The target was the head-tail adaptor protein from Glycomyces.

Target sequence: MSLLSLWKQHTVTIEPHLGTNGYGQDMFGPAVEVQGWLEQKVKNIRDENGSETVSTAQFYCELGTSAPPRSRGTFPDGRTSLVILSAPMDAGTLPLPEHLVIHFE

Starting minibinder sequence: SLEKLKRLMKELDDALDNGKISKKEFEKIIKEALEELEKIVKSSGDKEYLEPQADFMKKIFKGFLDYYEKFFNN

Co-folded model of the target and the binder:
Amino acid sequence: MSLLSLWKQHTVTIEPHLGTNGYGQDMFGPAVEVQGWLEQKVKNIRDENGSETVSTAQFYCELGTSAPPRSRGTFPDGRTSLVILSAPMDAGTLPLPEHLVIHFE
Amino acid sequence: SLEKLKRLMKELDDALDNGKISKKEFEKIIKEALEELEKIVKSSGDKEYLEPQADFMKKIFKGFLDYYEKFFNN
Repeated sequence: MSLLSLWKQHTVTIEPHLGTNGYGQDMFGPAVEVQGWLEQKVKNIRDENGSETVSTAQFYCELGTSAPPRSRGTFPDGRTSLVILSAPMDAGTLPLPEHLVIHFE
Repeated sequence: SLEKLKRLMKELDDALDNGKISKKEFEKIIKEALEELEKIVKSSGDKEYLEPQADFMKKIFKGFLDYYEKFFNN
């Protein structure tokens, strides 16, 4: 059993954004329960277009997680939020796994 | 400092396999690991590269402590 395999203590349900239909309505894929680490902290970030915005929650999870901007997340307390940006993080020089950081509104 | 951090993380892994370490001993090892992590970040010529990795490592340790309190406090 490894410390690095046990850090994913939270579940966030993610509905990946698939685009918009002919009426301009957002389309979402099937909800997927994703294990990771959820922090509800306010951070200034830059979105996918370089515009400064505010993230109220950050979710750390596996790189393969599908959460493009405008995807919908449901937190353990039932609150929902939209994805601003998903940023992959490499292993670097520290003894850490690669992961994805999902920034929520 | 990196070699010491790796040894401390291995100590935590070994303690998990044994299941015989107290929460307080776990917290002590984690505190030492965080101190080594801080030394690595402060001594780096590339702090902006290392800070996100160090922040993630702190989250791993905190999540671990919060969840394993139940398992160690029988």

All structures were computed, so every effect on binding described here is a prediction rather than a measurement.

## Step 1: Ile60Trp

Ile60, in the binder's third helix, rested against target Leu3, Leu4 and Trp7. In silico, the Ile60Trp variant's affinity declined relative to the starting design, which remained the reference. No reliable binding mode emerged. Tryptophan was probably too bulky for this hydrophobic site.

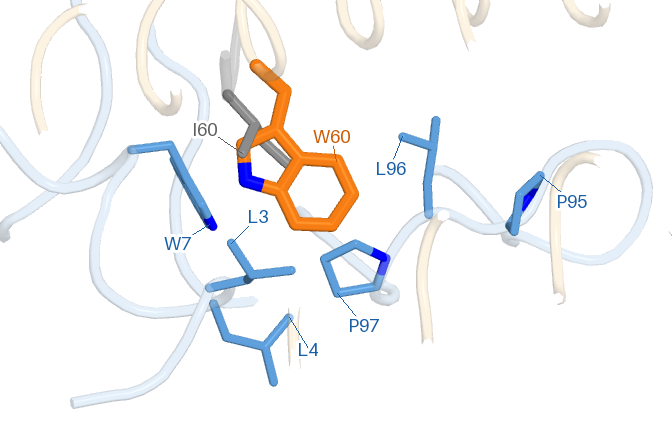
Ile60Trp near target Leu3, Leu4, Trp7 and Leu96, with the old side chain in gray, the new one in orange and target residues in blue. Only one of the repeated predictions is pictured each time, with dashes for its possible hydrogen bonds; the discussion ignores those that don't recur across predictions.

## Step 2: Tyr49Lys

Binder Tyr49, in helix 3, lay against target Gly92. The Tyr49Lys variant was predicted to bind neither more nor less strongly than the reference and was not retained. Lysine made no persistent target contact, suggesting that the ring had contributed little. Elsewhere, binder Lys59 was no longer close to the like-charged target Lys41.

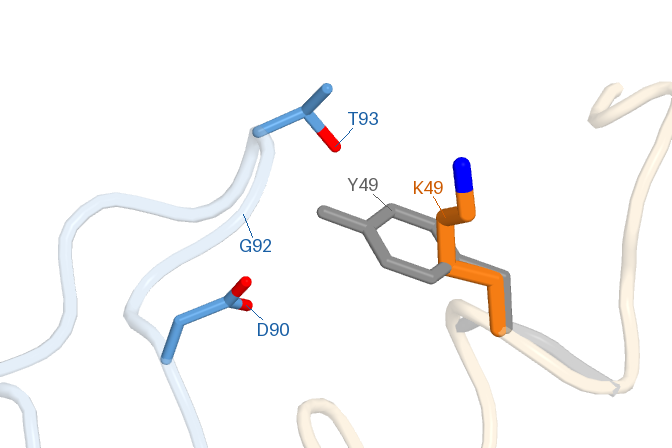
Tyr49Lys beside target Asp90, Gly92 and Thr93.

## Step 3: Leu50Ser

Binder Leu50, also in helix 3, only grazed target Thr93 and Leu94. Replacement with serine destabilized the modeled complex, and the reference was kept. The variant's placement was uncertain. Such marginal contacts did not explain the loss, although leucine may have supported the binder's own fold.

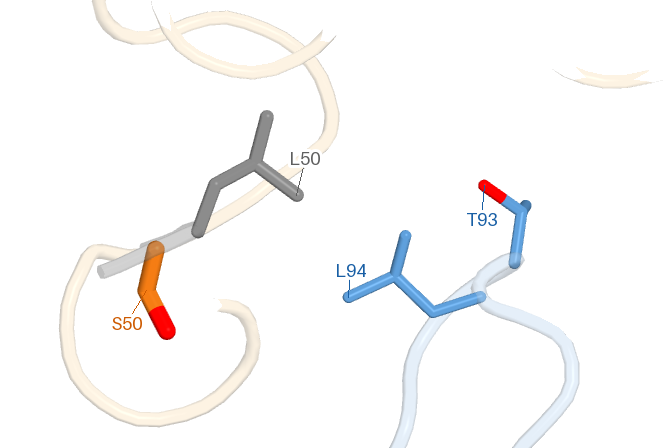
Leu50Ser beside target Thr93 and Leu94.

## Step 4: Pro52Ile

Pro52, in binder helix 3, contacted target Met89. The computed affinity of the Pro52Ile variant was on par with the reference, which stayed in place. One nonpolar side chain may have served as well as another here, but the variant's docking was too uncertain to tell.

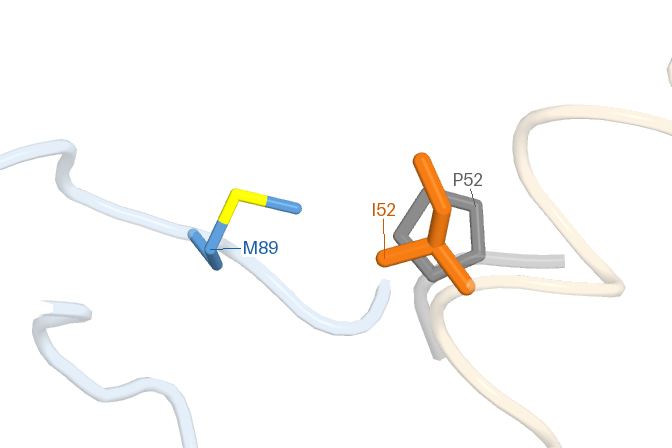
Pro52Ile next to target Met89.

## Step 5: Lys62Trp

Lys62, further along binder helix 3, brushed target Trp37. The Lys62Trp variant was predicted to be neither a stronger nor a weaker binder than the reference and was set aside. Its orientation on the target was unresolved, leaving no evidence that the indole rings stacked.

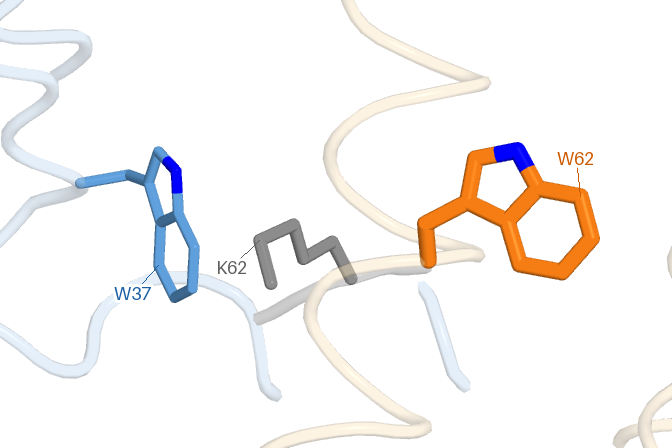
Lys62Trp next to target Trp37.

## Step 6: Leu2Ile

Leu2, at the start of binder helix 1, made glancing contact with target Thr93, Leu94 and Pro95. Leu2Ile left the predicted stability of the complex essentially unchanged and was not adopted. Isoleucine settled against target Thr93. This peripheral position apparently accepted either isomer.

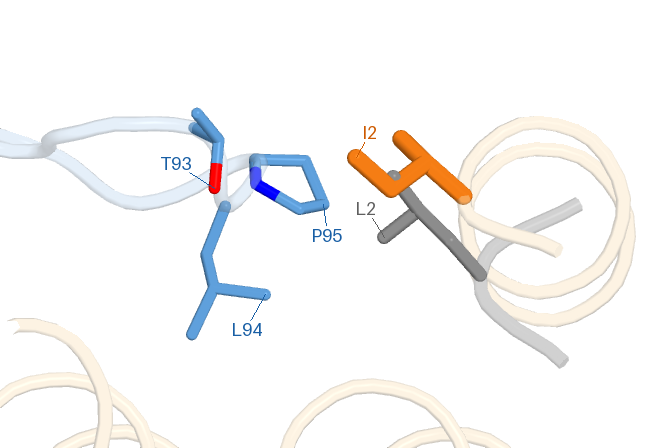
Leu2Ile beside target Thr93, Leu94 and Pro95.

## Step 7: Asp13Tyr

Asp13, in binder helix 1, touched target Ser2 and hydrogen-bonded to the backbone of target Leu3. In silico, the Asp13Tyr variant's affinity fell below that of the reference, which was kept. No dependable arrangement was obtained. A short carboxylate is well suited to accepting a hydrogen bond from a backbone amide, and tyrosine probably could not reproduce that geometry.

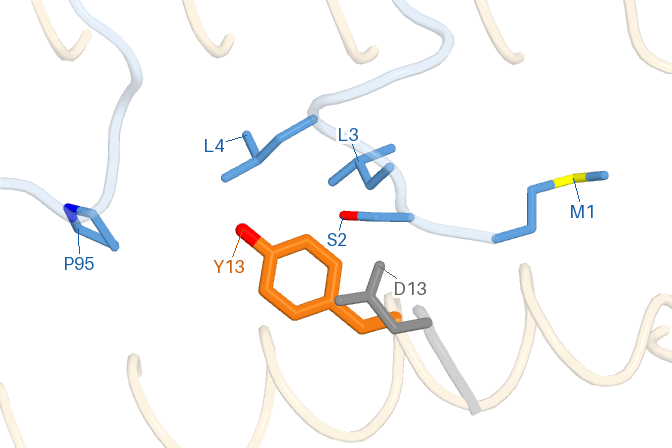
Asp13Tyr, superposed on the reference pose, near target Met1, Ser2, Leu3 and Leu4.

## Step 8: Asp13Arg

The same binder aspartate, with its contacts to target Ser2 and the Leu3 backbone, was replaced with arginine. This variant was predicted to bind more weakly than the reference and was discarded. Its position on the target was ill-defined. Arginine is long and donates hydrogen bonds, so it was unlikely to substitute for a compact acceptor.

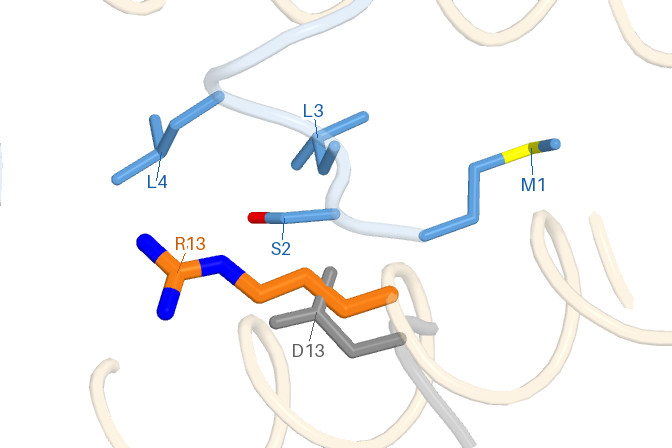
Asp13Arg, superposed on the reference pose, near target Met1, Ser2, Leu3 and Leu4.

## Step 9: Leu5Arg

Leu5, in binder helix 1, leaned on target Pro95. Leu5Arg destabilized the modeled complex, so the reference stood. The variant could not be placed with confidence. A charged group probably suited the nonpolar proline ring poorly and may also have disturbed packing between the binder's helices.

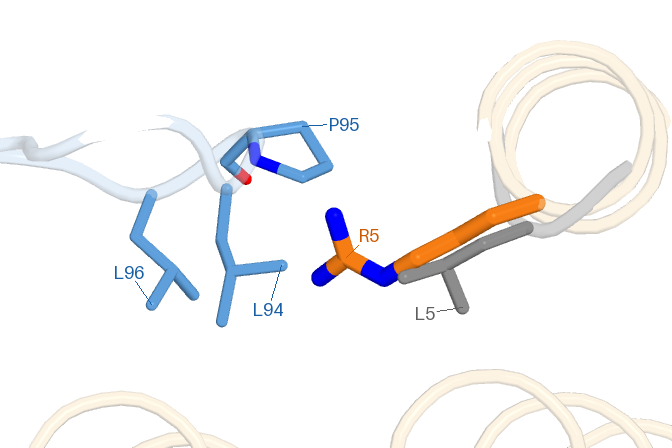
Leu5Arg, superposed on the reference pose, near target Leu94, Pro95 and Leu96.

## Step 10: Asp13Phe

Binder Asp13, which met target Ser2 and bonded to the Leu3 backbone, was replaced with phenylalanine. Computed affinity declined relative to the reference, and the replacement was dropped. The binding mode was again uncertain. The similar results with tyrosine, arginine and phenylalanine pointed to loss of the hydrogen bond, added bulk, or both.

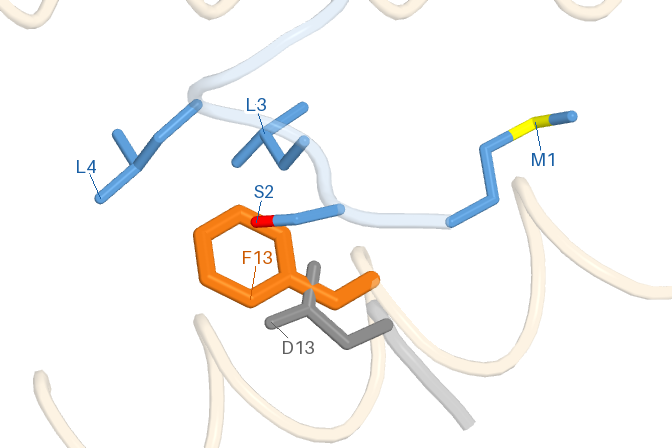
Asp13Phe, superposed on the reference pose, near target Met1, Ser2, Leu3 and Leu4.

## Step 11: Ile60Thr

Binder Ile60, in contact with target Leu3, Leu4 and Trp7, was replaced with threonine. The variant was expected to be a weaker binder than the reference and was not carried forward. No trustworthy docking was found. Threonine kept the β-branched shape, but burying its hydroxyl among hydrophobic side chains was probably costly.

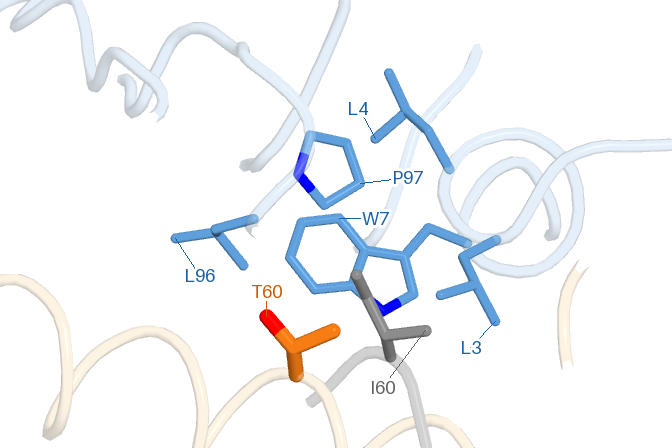
Ile60Thr among target Leu3, Leu4, Trp7, Leu96 and Pro97.

## Step 12: Lys59Gln

Lys59, in binder helix 3, lay across target Trp37, Glu39 and Tyr60, forming a salt bridge with Glu39 while sitting near the positive charge of target Lys41. Lys59Gln left the modeled complex about as stable as the reference and was not retained.

Glutamine contacted only target Glu39. Binder Gln53 gained a hydrogen bond to the target Asp90 backbone, and binder Phe64 reached target Trp7. Meanwhile, binder Phe56 lost target Pro97, and binder Ile60 and Phe61 lost target Leu3. Relief of charge repulsion and the new contacts may have offset the lost salt bridge and packing.

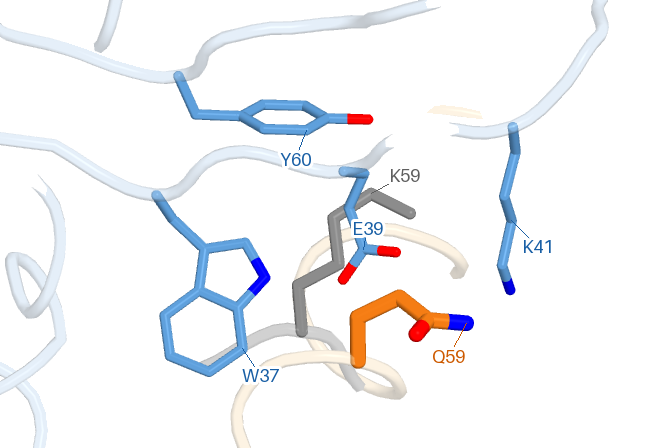
Lys59Gln near target Trp37, Glu39, Lys41 and Tyr60.

## Step 13: Leu12Lys

Leu12, in binder helix 1, lightly touched target Leu3. In silico, the Leu12Lys variant's affinity was lower than that of the reference, which remained in use. The variant had no well-defined placement. So faint a contact offered little explanation, though lysine may have brought charge into the hydrophobic region between the binder's core and the target.

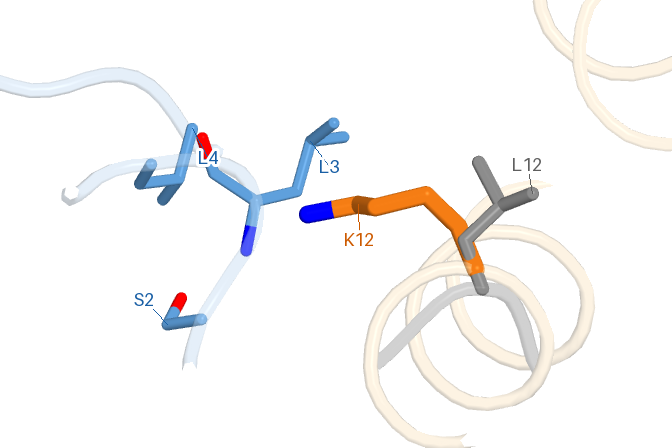
Leu12Lys, superposed on the reference pose, near target Ser2, Leu3 and Leu4.

## Step 14: Phe56Asn

Phe56, in binder helix 3, was surrounded by target Trp7, Tyr60, Leu96, Pro97 and His99. The Phe56Asn variant was predicted to be the weaker binder, and the reference was kept. Its contacts could not be assigned reliably. A small polar amide probably left this largely aromatic and aliphatic pocket underfilled.

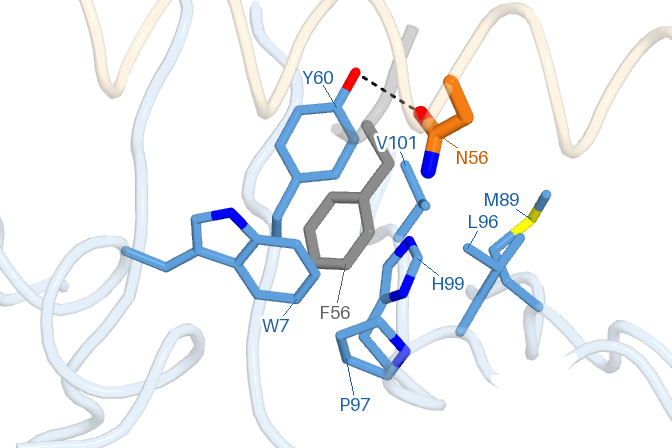
Phe56Asn among target Trp7, Tyr60, Leu96, Pro97 and His99.

## Step 15: Met57Trp

Met57, in binder helix 3, sat against target Pro95 and Leu96. Met57Trp destabilized the computed complex and was not adopted. How the variant docked remained unclear. Flexible methionine could follow the contour of the target loop, whereas a large, rigid indole probably crowded it.

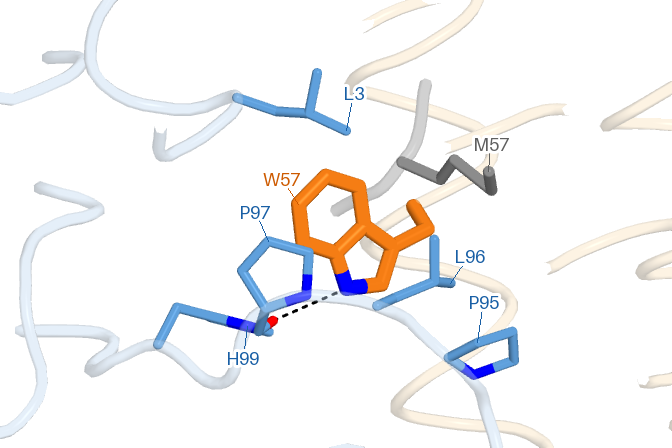
Met57Trp near target Leu3, Pro95, Leu96 and Pro97.

## Step 16: Phe56Met

Binder Phe56, enclosed by target Trp7, Tyr60, Leu96, Pro97 and His99, was replaced with methionine. Predicted affinity declined relative to the reference, which was retained. No convincing binding mode was found. Taken with the asparagine result, this suggested that the pocket needed the size and flat shape of a ring as well as hydrophobicity.

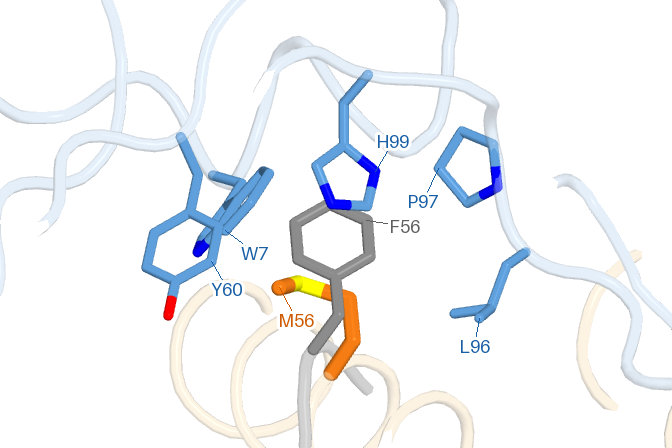
Phe56Met among target Trp7, Tyr60, Leu96, Pro97 and His99.

## Step 17: Lys59Val

Binder Lys59, which touched target Trp37 and Tyr60, paired with target Glu39 and approached target Lys41, was replaced with valine. The Lys59Val variant was predicted to be a far stronger binder and became the new reference.

Valine kept the contacts with target Trp37, Glu39 and Tyr60 and added Trp7. Binder Lys62 took over the salt bridge with target Glu39, binder Asp55 formed another with target Lys43, and binder Leu16 gained contact with target Met1. Because glutamine had removed the same charge without a predicted gain, the benefit probably came from fitting a compact nonpolar group against the aromatic rings while neighboring residues supplied the charge pairing.

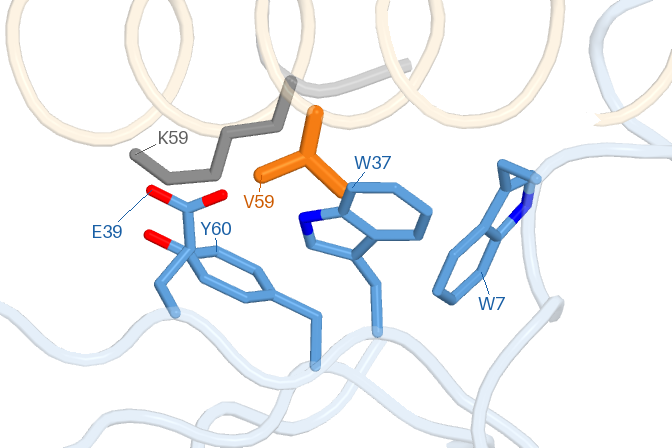
Lys59Val against target Trp7, Trp37, Glu39 and Tyr60.

## Step 18: Ile60Val

In the reference carrying Lys59Val, binder Ile60 still contacted target Leu3, Leu4 and Trp7 and was replaced with valine. Ile60Val further stabilized the modeled complex and was carried forward.

Valine touched the same target residues, so the contacts alone did not explain the gain. Trimming a carbon may have eased a tight fit without introducing the polarity of threonine, consistent with the predicted loss for bulky tryptophan. This replacement was evaluated only in the presence of Val59.

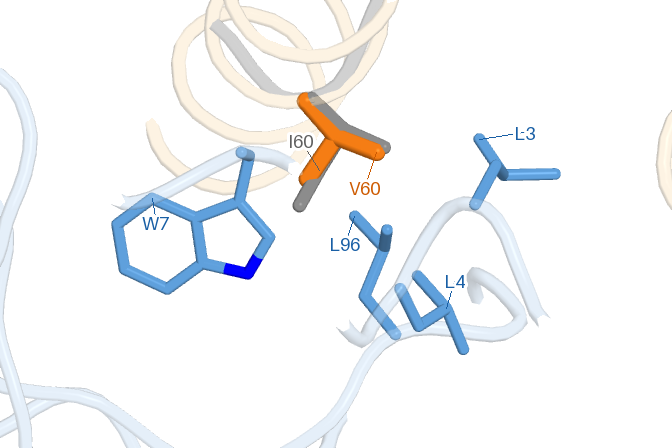
Ile60Val among target Leu3, Leu4, Trp7 and Leu96.

## Final design

The best design was Lys59Val+Ile60Val. It was predicted to bind far more strongly than the starting design, and its interface was modeled with confidence.

Final minibinder sequence: SLEKLKRLMKELDDALDNGKISKKEFEKIIKEALEELEKIVKSSGDKEYLEPQADFMKVVFKGFLDYYEKFFNN

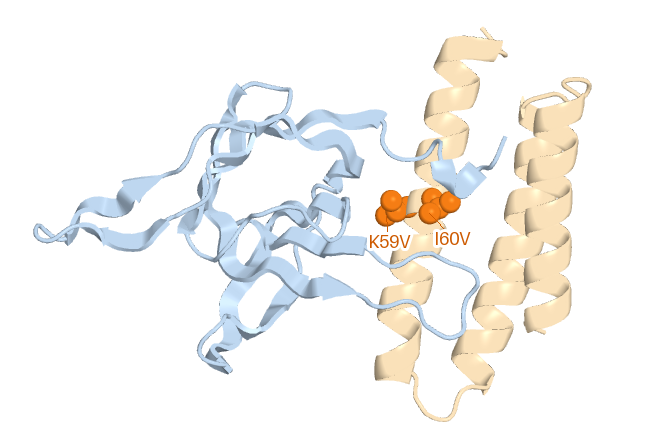
The final complex, with the target in pale blue, the binder in pale orange and the side chains that differ from the start as orange spheres.

## What the predictions favored

The predictions favored a closely fitted hydrophobic face on binder helix 3. This comprised an aromatic ring at position 56 in the pocket of target Trp7, Tyr60, Leu96, Pro97 and His99, a flexible nonpolar side chain at 57 against target Pro95 and Leu96, and small nonpolar side chains at 59 and 60. Binder Val59 faced target Trp37 and Tyr60, while binder Val60 faced target Leu3, Leu4 and Trp7.

Polar interactions flanked this face. Binder Asp13 and Asp17 hydrogen-bonded to the target's N-terminal backbone, binder Gln53 bonded to the backbone of target Thr93 and Leu94, and binder Asp55 and Lys62 paired with target Lys43 and Glu39, respectively, although Lys62 also lay near target Lys41. Of these, only Asp13 was replaced while making its bond, and aspartate was preferred to every alternative tried. Binder positions 2, 49, 52 and 62 each tolerated the one replacement tested in the starting design.

The predictions argued against tryptophan at binder positions 57 and 60, polar groups at 56 and 60, methionine at 56, large side chains at 13, and exchanging the leucines at 5, 12 and 50 for charged or polar residues. The reasons remained tentative, because none of those variants could be positioned reliably on the target.